Reshaping a nanobody's grip on the methyltransferase RsmG, one substitution at a time

Target, ribosomal RNA small subunit methyltransferase G (RsmG) from bacteria: MSYLYTWSYIRERYPKLEMYLEELLKARKIFNLSGARNRDEFIKLIEESLAPLLIIKDWGDKNILDVGSGAGFPGIPLAIAEEDANFYLIDLSQKRCAFLNLVKSKLCLNNVDVFCGDIKDLKNNPQFIEAFDMVLSRAVSDMDYLKPMVFPLLKRGGSIVVFGKEGQGHFIKPGLVLLKEEKSL
Starting binder, a nanobody: QVQLVESGGGLVQAGGSLRLSCAASRRDSSPYDMAWFRQAPGKEREFVAKILGPIRITTYGDSVKGRFTISRDKGKNTVYLQMDSLKPEDTAVYYCAADPATPFSVSEEAFDYWGQGTQVTVSS

Backbone model:
Amino acid sequence: MSYLYTWSYIRERYPKLEMYLEELLKARKIFNLSGARNRDEFIKLIEESLAPLLIIKDWGDKNILDVGSGAGFPGIPLAIAEEDANFYLIDLSQKRCAFLNLVKSKLCLNNVDVFCGDIKDLKNNPQFIEAFDMVLSRAVSDMDYLKPMVFPLLKRGGSIVVFGKEGQGHFIKPGLVLLKEEKSL
Amino acid sequence: QVQLVESGGGLVQAGGSLRLSCAASRRDSSPYDMAWFRQAPGKEREFVAKILGPIRITTYGDSVKGRFTISRDKGKNTVYLQMDSLKPEDTAVYYCAADPATPFSVSEEAFDYWGQGTQVTVSS
Repeated sequence: MSYLYTWSYIRERYPKLEMYLEELLKARKIFNLSGARNRDEFIKLIEESLAPLLIIKDWGDKNILDVGSGAGFPGIPLAIAEEDANFYLIDLSQKRCAFLNLVKSKLCLNNVDVFCGDIKDLKNNPQFIEAFDMVLSRAVSDMDYLKPMVFPLLKRGGSIVVFGKEGQGHFIKPGLVLLKEEKSL
Repeated sequence: QVQLVESGGGLVQAGGSLRLSCAASRRDSSPYDMAWFRQAPGKEREFVAKILGPIRITTYGDSVKGRFTISRDKGKNTVYLQMDSLKPEDTAVYYCAADPATPFSVSEEAFDYWGQGTQVTVSS
């Protein structure tokens, strides 16, 4: 069974993904955001970022936190695909956050916000406690590490989804497994 | 480069309700973090309520908590302040503000953009 979200399929359904790819390629030269990555490697990252769509069907008007968003994986591709959901992208790096804000502006992503700072700053503010329906992370692949970091921010009944390479979870394709945990009601 | 226009102010009896609107001109980005402040004659400007960007997380000042509700239509830069159980102490000019330096701040110094204000008068 082939992975559904191939580039040929998703570029037609989500035209803004091609605009995003062009911004990634420009930033690679200037900011070295993803090392010496080429077009095919960015396409693979975009494709894989959409994998949560296979296991989560109700995204409408949910608040989604992307921890360690980096160049925007998985948050930006998902925000393009799920316009009715709201994405809050957090990263420590000023350079990566500047890129995320550029992408938000150029692609007119009205469902994206960027916070440049430490996850602890959110946890220390009551307004963010139990504020998110879902937490995503590609940058933090260890669920046992991520869970205590983000659990206070997650609504009861909310979910944490982590991109892994192997192990227990939802098998997507060779080299990609999604680990999902829910916070009790 | 945000222009903010408040509307909906007026005269209302104590115990009544009023709904304020703040329309924000769009620049090329998602919904702003927006807040309401108020200023009674001879007093300092007081934080009333704040709503964050597209995620719509809210914060309220202690004096209005439970009586006022800030809201926004999904994906829009217009915010509303529903004011219920109004008291004479709520009489003030209400100002809309946008784009704070951090998502955490409730001080007027943190906001870059301000509307002209709309008068709310609550009679006994």

RsmG methylates 16S ribosomal RNA. The structures and the outcomes described here are all computed, and nothing was measured at the bench. Residues are numbered sequentially along each chain, not by an antibody scheme.

The site on the target is a mixed surface. One side is polar and acidic, with D61, N63, D84, N86 and the stretch N110 to D113. The other is greasier, with F115, F128, A131 and F132, edged by D121, N125 and Q127. In the starting model, the binder's CDR2 runs across both. Its P54 packs against N86, N111 and D113, its I55 against N63 and Y88, and its L52 and I57 against F128, while its R56 forms a salt bridge with D61. From CDR3, P103 and F104 cover the greasy side. CDR1 sits near N110 and V112, and the framework residue K74 pairs with D84.

Each step below is compared with the reference, meaning the best design so far. A substitution is carried forward only if it is predicted to improve on that reference.

The first step is V106Y, in CDR3. Introducing V106Y into the binder is predicted to lower its affinity for the target by a large margin, so the reference stays as it is. V106 has no steady contact with the target, and with tyrosine there the model finds no binding pose it can trust. A likely reason is size: a bulky aromatic ring has to be accommodated where a small side chain sat without touching anything.

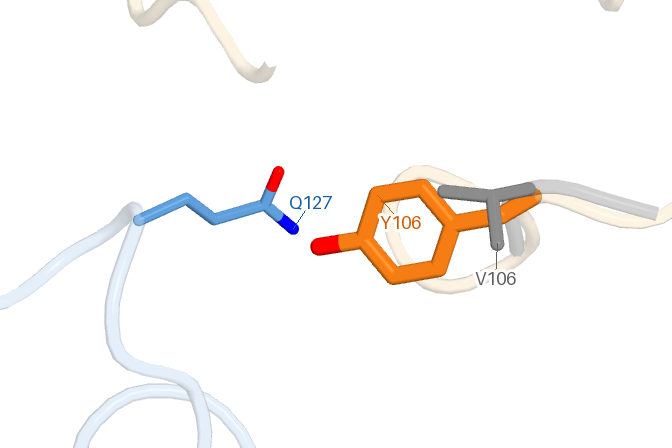
V106Y laid onto the earlier design's pose, with the old side chain in gray, the new one in orange and the target's Q127 in blue. Throughout, dashed lines are the polar contacts of just the one model drawn; the description keeps to bonds found in a majority of the models.

Next comes F104L, also in CDR3. Here is the call for F104L: binding is predicted to be far down, and F104 is kept. The phenylalanine packs on the target's F115, D121, L122, N125 and F128. With leucine the pose becomes unreliable, so its own contacts can't be read. Leucine is smaller and lacks an aromatic ring, which may leave F115 and F128 less well covered in this sequence.

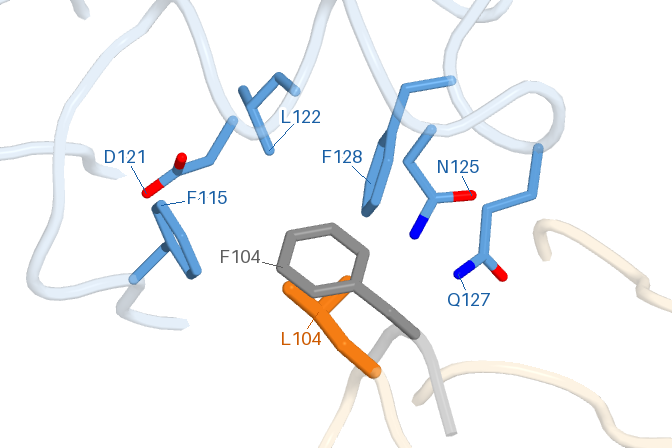
F104L in close-up, with the target's F115, D121, L122, N125, Q127 and F128.

The third step makes two substitutions together, S29D in CDR1 and I55L in CDR2. In the S29D and I55L variant, recognition of the target is predicted to be far poorer than in the reference, and neither is kept. S29 only grazes K104 and N110. I55 does more, packing on N63 and Y88 while its backbone hydrogen-bonds to N63. The model loses its pose, and because the two changes arrive together, the loss can't be assigned to either one.

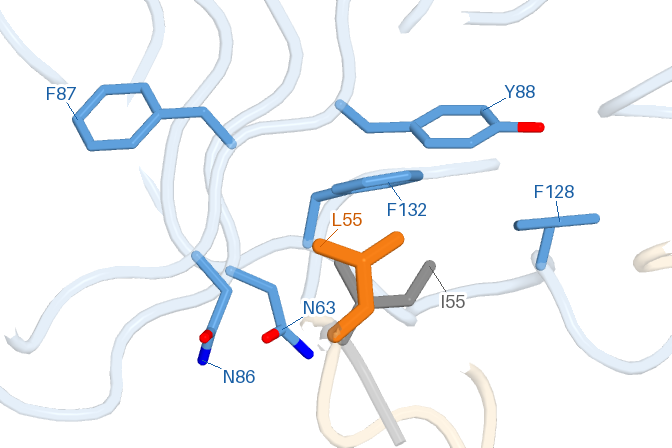
I55L in close-up, with the target's N63, N86, F87, Y88, F128 and F132.

D33W follows, in CDR1. The binder bearing D33W is predicted to engage the target far less tightly than the reference does, so D33 remains. This aspartate sits close to the target's D113, and two negative charges side by side should repel. Removing one might look like a gain, yet no dependable pose survives. Tryptophan is much larger than aspartate as well as uncharged, and its bulk may cost more than the lost repulsion returns.

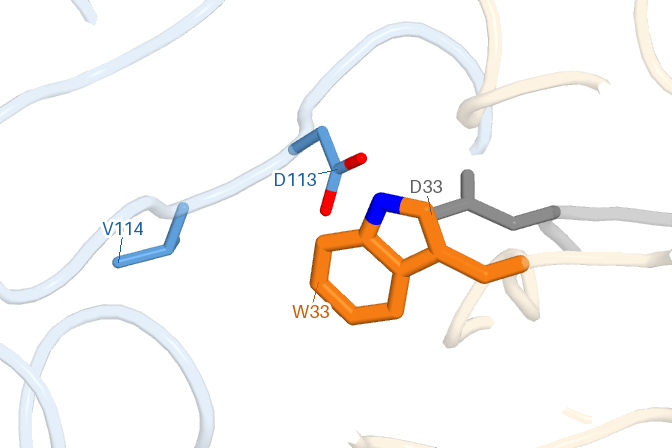
D33W in close-up, with the target's D113 and V114.

The fifth step is I57T, in CDR2. Curator note: with I57T in place, the binder plausibly binds the target much worse, according to the prediction, and I57 stays. The isoleucine packs on Q127, F128 and A131. The threonine version has no pose worth reading. Threonine is more polar and offers less greasy surface, which may weaken the hold on F128 and A131 in this sequence.

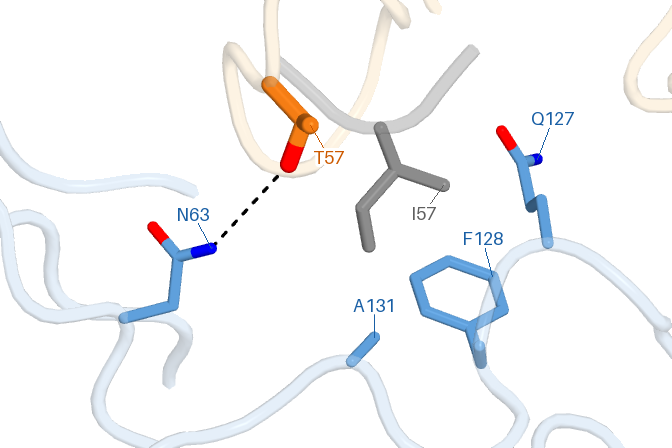
I57T in close-up, with the target's N63, Q127, F128 and A131.

Then T102N, in CDR3. Introducing T102N into the binder is predicted to raise its affinity for the target, so N102 is carried forward into the reference. Neither the old threonine nor the new asparagine makes a steady contact with the target, so the contacts don't explain the gain. Any effect is probably indirect, perhaps through the loop itself, but the model doesn't show how.

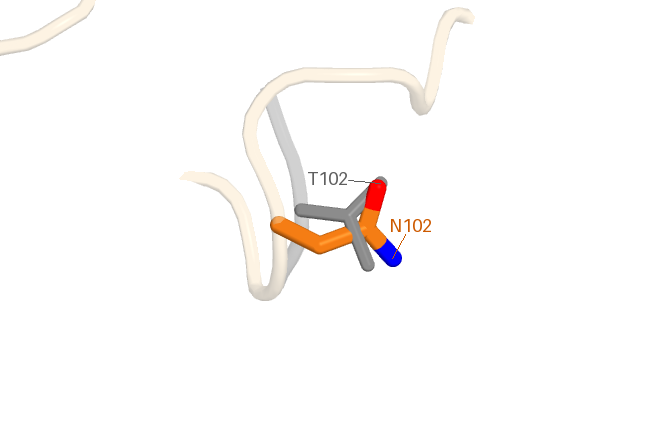
T102N in close-up, with no target residue near enough to be drawn.

V106Y returns, now in the reference that carries N102. Here is the call for V106Y: binding is predicted to be down, though not by the large margin seen before, and V106 is kept. This time the pose holds, and Y106 hydrogen-bonds to Q127, where V106 touched nothing steadily. The new bond evidently doesn't pay for the change. The cost of fitting a large ring here remains a reasonable inference.

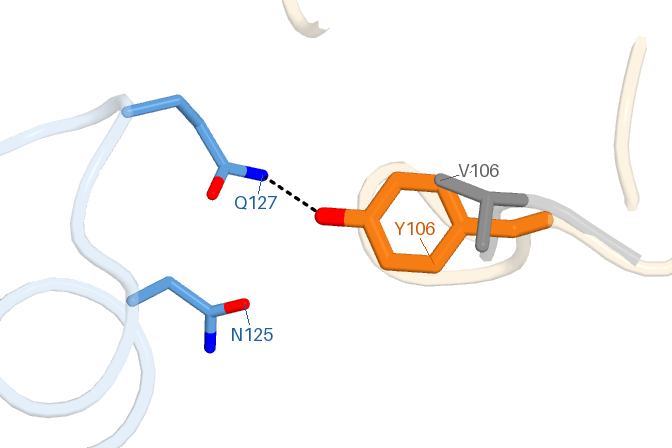
V106Y in close-up in the updated reference, with the target's N125 and Q127.

I57F is next, at the CDR2 position already tried as threonine. In the I57F variant, recognition of the target is predicted to be far poorer than in the reference, and I57 stays. Phenylalanine keeps the greasy character that suits F128 and A131, but the model can't place the binder with confidence. Since the new side chain is nonpolar too, size is the likelier problem: the ring may be too large for the space isoleucine fills.

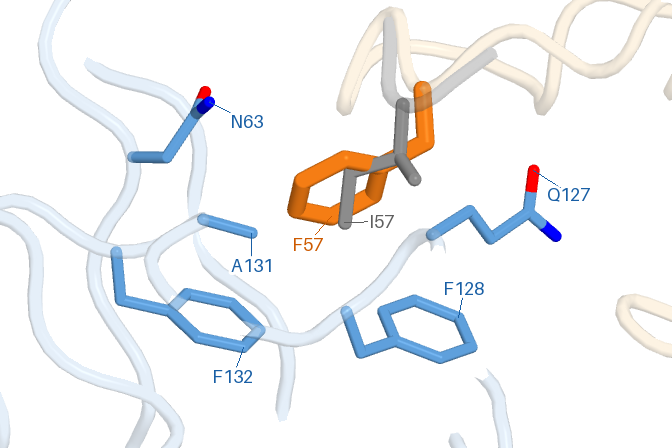
I57F in close-up, with the target's N63, Q127, F128, A131 and F132.

R56Y, also in CDR2, replaces a charged side chain with an aromatic one. The binder bearing R56Y is predicted to engage the target far less tightly than the reference does, so R56 is retained. The arginine forms a salt bridge with D61. Tyrosine carries no positive charge and can't replace that pairing, which is a plausible reason for the lost pose on this acidic side of the site.

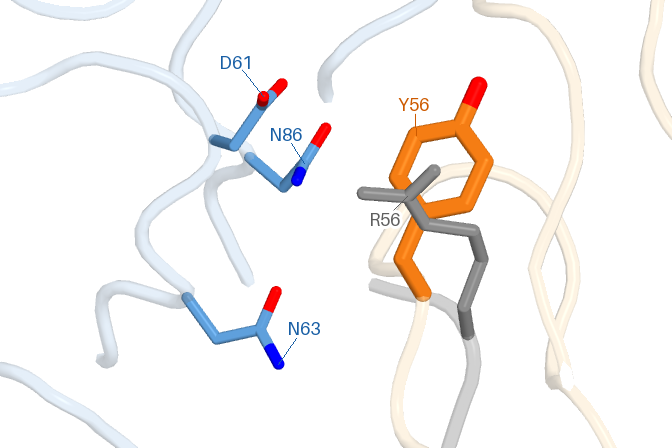
R56Y in close-up, with the target's D61, N63 and N86.

P54L comes next, at the CDR2 position facing N86, N111, V112 and D113. Curator note: with P54L in place, the binder plausibly binds the target about the same, by prediction, and the reference keeps P54. Leucine packs on the same target residues as proline. Around it, S29 and S30 pick up contacts with K104 and I55 reaches F128, while P31 loses N110 and I55 loses N86. These small exchanges may roughly cancel.

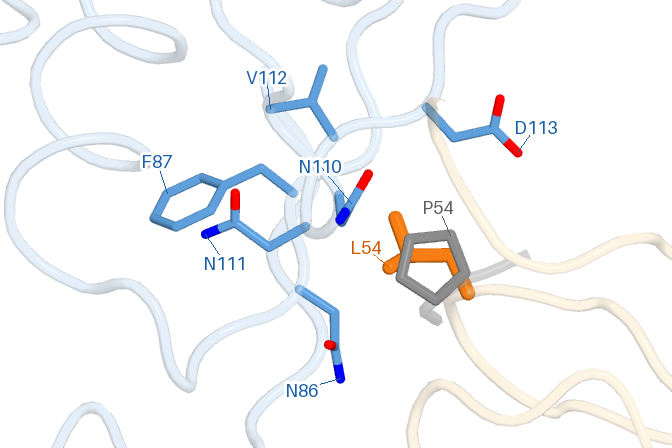
P54L in close-up, with the target's N86, F87, N110, N111, V112 and D113.

Another pair follows, I57L in CDR2 with P103H in CDR3. Introducing I57L and P103H into the binder is predicted to lower its affinity for the target by a large margin, and both are dropped. I57 packs on Q127, F128 and A131. P103 packs on F115, and its backbone hydrogen-bonds to Q127. The pose is lost, and nothing here separates the modest reshaping at 57 from the switch to a polar ring at 103.

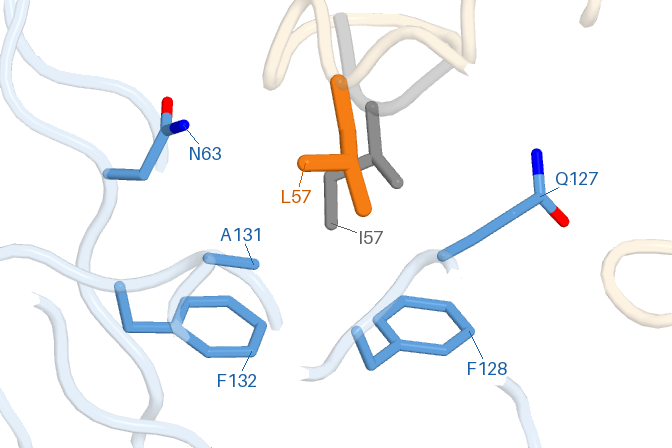
I57L in close-up, with the target's N63, Q127, F128, A131 and F132.

P54V revisits the position just tried as leucine. Here is the call for P54V: binding is predicted to be up, and V54 joins N102 in the reference. Valine packs on the same N86, N111, V112 and D113 as proline did. Nearby, I55 gains F132 and gives up N86. The contacts of residue 54 itself don't account for the gain. The shift of I55 toward a greasy neighbor may contribute, but that is only an inference.

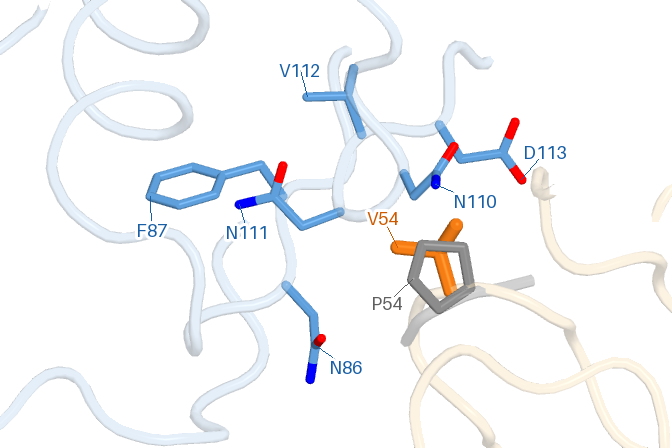
P54V in close-up, with the target's N86, F87, N110, N111, V112 and D113.

The next step combines I57T and F104L, each tried alone earlier in the starting sequence. In the I57T and F104L variant, recognition of the target is predicted to be improved over the reference, and both are carried forward. T57 gives up F128 but keeps A131, and hydrogen-bonds with Q127 through both its backbone and its side chain. L104 still packs on F115, D121 and F128, and its backbone hydrogen-bonds to N125. Nearby, L52 gains Q127, I55 gains F128, and K74 shifts its packing from D84 to D61. The new polar contacts may offset the lost greasy ones. Each change was predicted to be very harmful alone, but the reference has since gained N102 and V54, so the pairing and the new background can't be told apart.

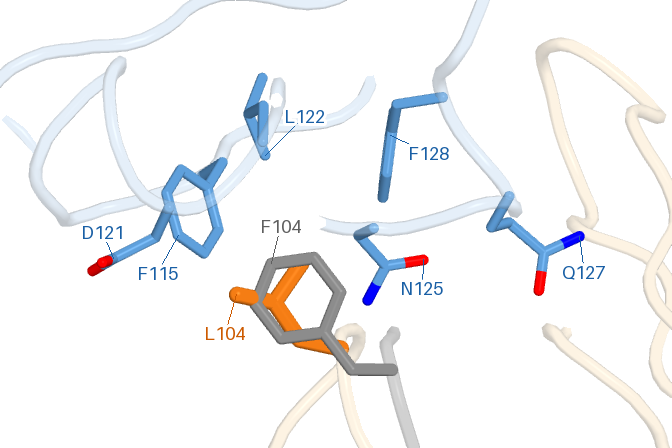
F104L in close-up, made together with I57T, with the target's F115, D121, L122, N125, Q127 and F128.

L104R then tests a charge at the newly changed CDR3 position. The binder bearing L104R is predicted to engage the target far less tightly than the reference does, so L104 stays. Leucine packs on F115, D121 and F128. Arginine could in principle pair with D121, but no trustworthy pose shows it doing so. Placing a charged side chain against the rings of F115 and F128 is a likely cost.

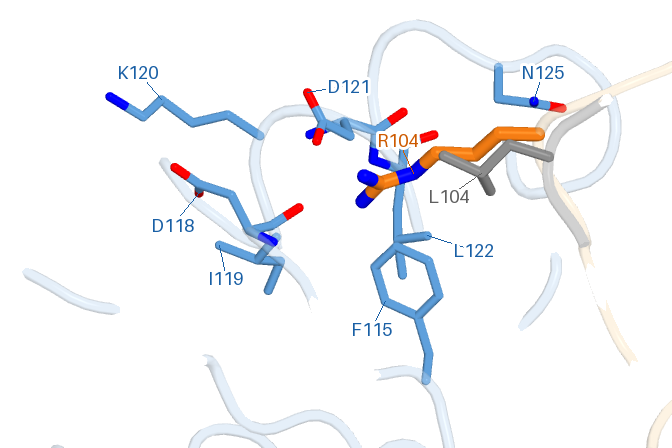
L104R laid onto the earlier design's pose, with the target's F115, D118, I119, K120, D121, L122 and N125.

I51V is a small trim in CDR2. Curator note: with I51V in place, the binder plausibly binds the target about the same, by prediction, and the reference keeps I51. Both side chains only brush against Q127. Isoleucine and valine are alike in shape and greasiness, so a near-neutral result fits a position at the edge of the contact.

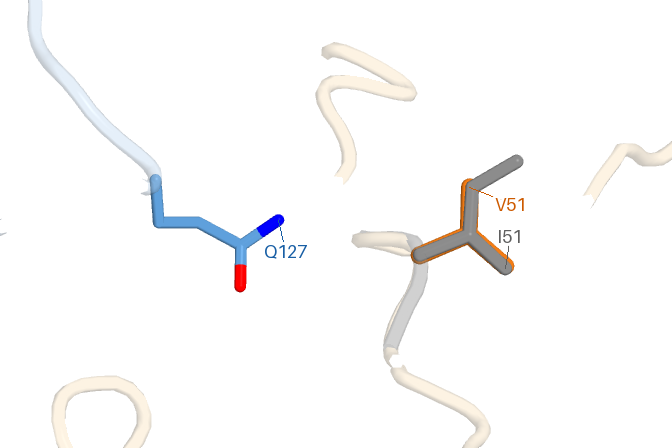
I51V in close-up, with the target's Q127.

L52W enlarges another CDR2 side chain. Introducing L52W into the binder is predicted to lower its affinity for the target by a large margin, and L52 is kept. The leucine packs on Q127 and F128. Tryptophan is also largely nonpolar, so greasiness alone doesn't explain the lost pose. Its much greater size is the more likely trouble.

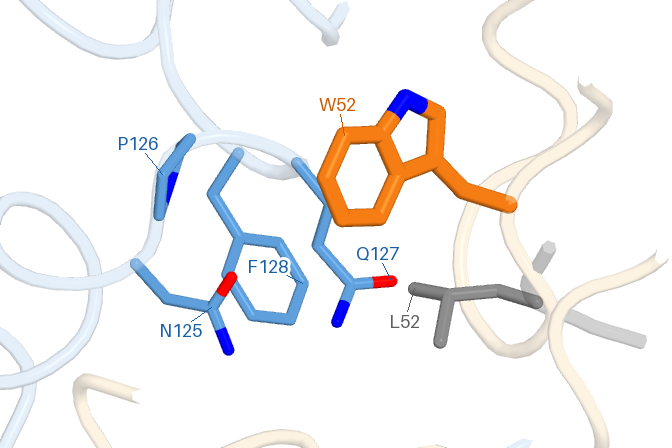
L52W in close-up, with the target's N125, P126, Q127 and F128.

D33M returns to the aspartate beside D113. Here is the call for D33M: binding is predicted to be down, plainly but not drastically, and D33 is kept. The like-charge clash disappears, but M33 makes no steady contact of its own. K50 gains hydrogen bonds to Q127 through its backbone and its side chain, and the backbone of V54 gains one to D113. The prediction is still worse, and the listed contacts don't say why.

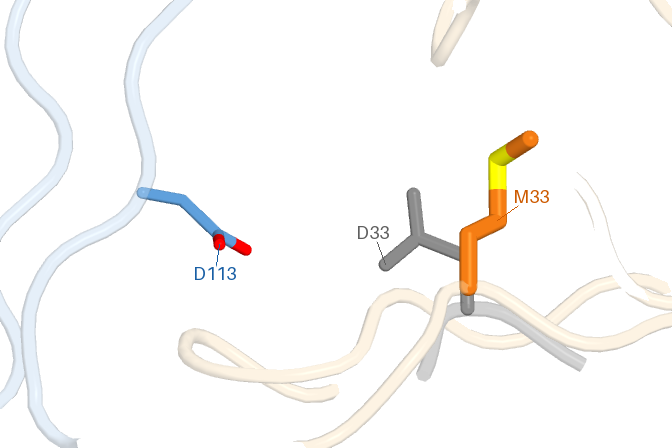
D33M in close-up, with the target's D113.

L52W appears again, this time with I55Y, both in CDR2. In the L52W and I55Y variant, recognition of the target is predicted to be far poorer than in the reference, and neither is kept. I55 packs on N63, Y88, F128 and F132, with a backbone hydrogen bond to N63, and the reliable pose is lost. L52W alone was already predicted to be very harmful, so this step says little about I55Y itself.

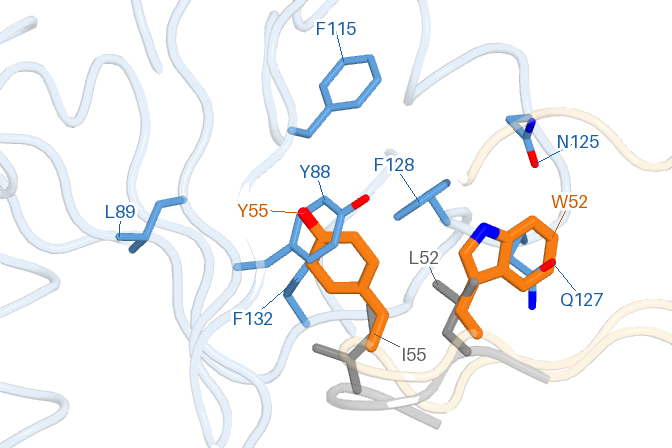
I55Y and L52W laid onto the earlier design's pose, with the target's Y88, L89, F115, N125, Q127, F128 and F132.

That was the last step. The best design is the one that emerged from the I57T and F104L pair. It carries P54V, I57T, T102N and F104L, and is predicted to bind far better than the starting nanobody.

Final binder: QVQLVESGGGLVQAGGSLRLSCAASRRDSSPYDMAWFRQAPGKEREFVAKILGVIRTTTYGDSVKGRFTISRDKGKNTVYLQMDSLKPEDTAVYYCAADPANPLSVSEEAFDYWGQGTQVTVSS

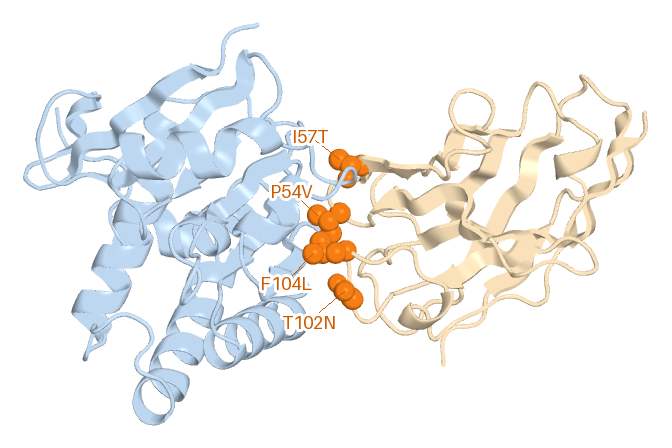
The whole final complex, with the target in pale blue, the binder in pale orange and the side chains that differ from the start as orange spheres.

What does this target seem to want? The predictions favor a CDR2 that carries much of the interface with side chains of moderate size. At 52, keep leucine against Q127 and F128, and avoid tryptophan. At 54, valine is favored over proline, with leucine about equal to proline. At 55, isoleucine serves well among N63, Y88, F128 and F132, though its replacements were only tried alongside other changes. At 56, keep the positive charge facing D61.

Positions 57 and 104 depend on context. Threonine and leucine are favored there together in the later background, but each was disfavored alone in the starting one. Phenylalanine at 57 and arginine at 104 are best avoided.

Elsewhere, the predictions favor keeping D33 despite its acidic neighbor D113, since neither tryptophan nor methionine helps. They favor a small side chain at 106 over tyrosine, and asparagine at 102 for reasons the contacts don't reveal. P103 is best left alone until histidine there is tested by itself. The broader lesson is to match the charge at D61, fill the greasy patch around F115 and F128 without crowding it, and retest a rejected substitution when its surroundings change.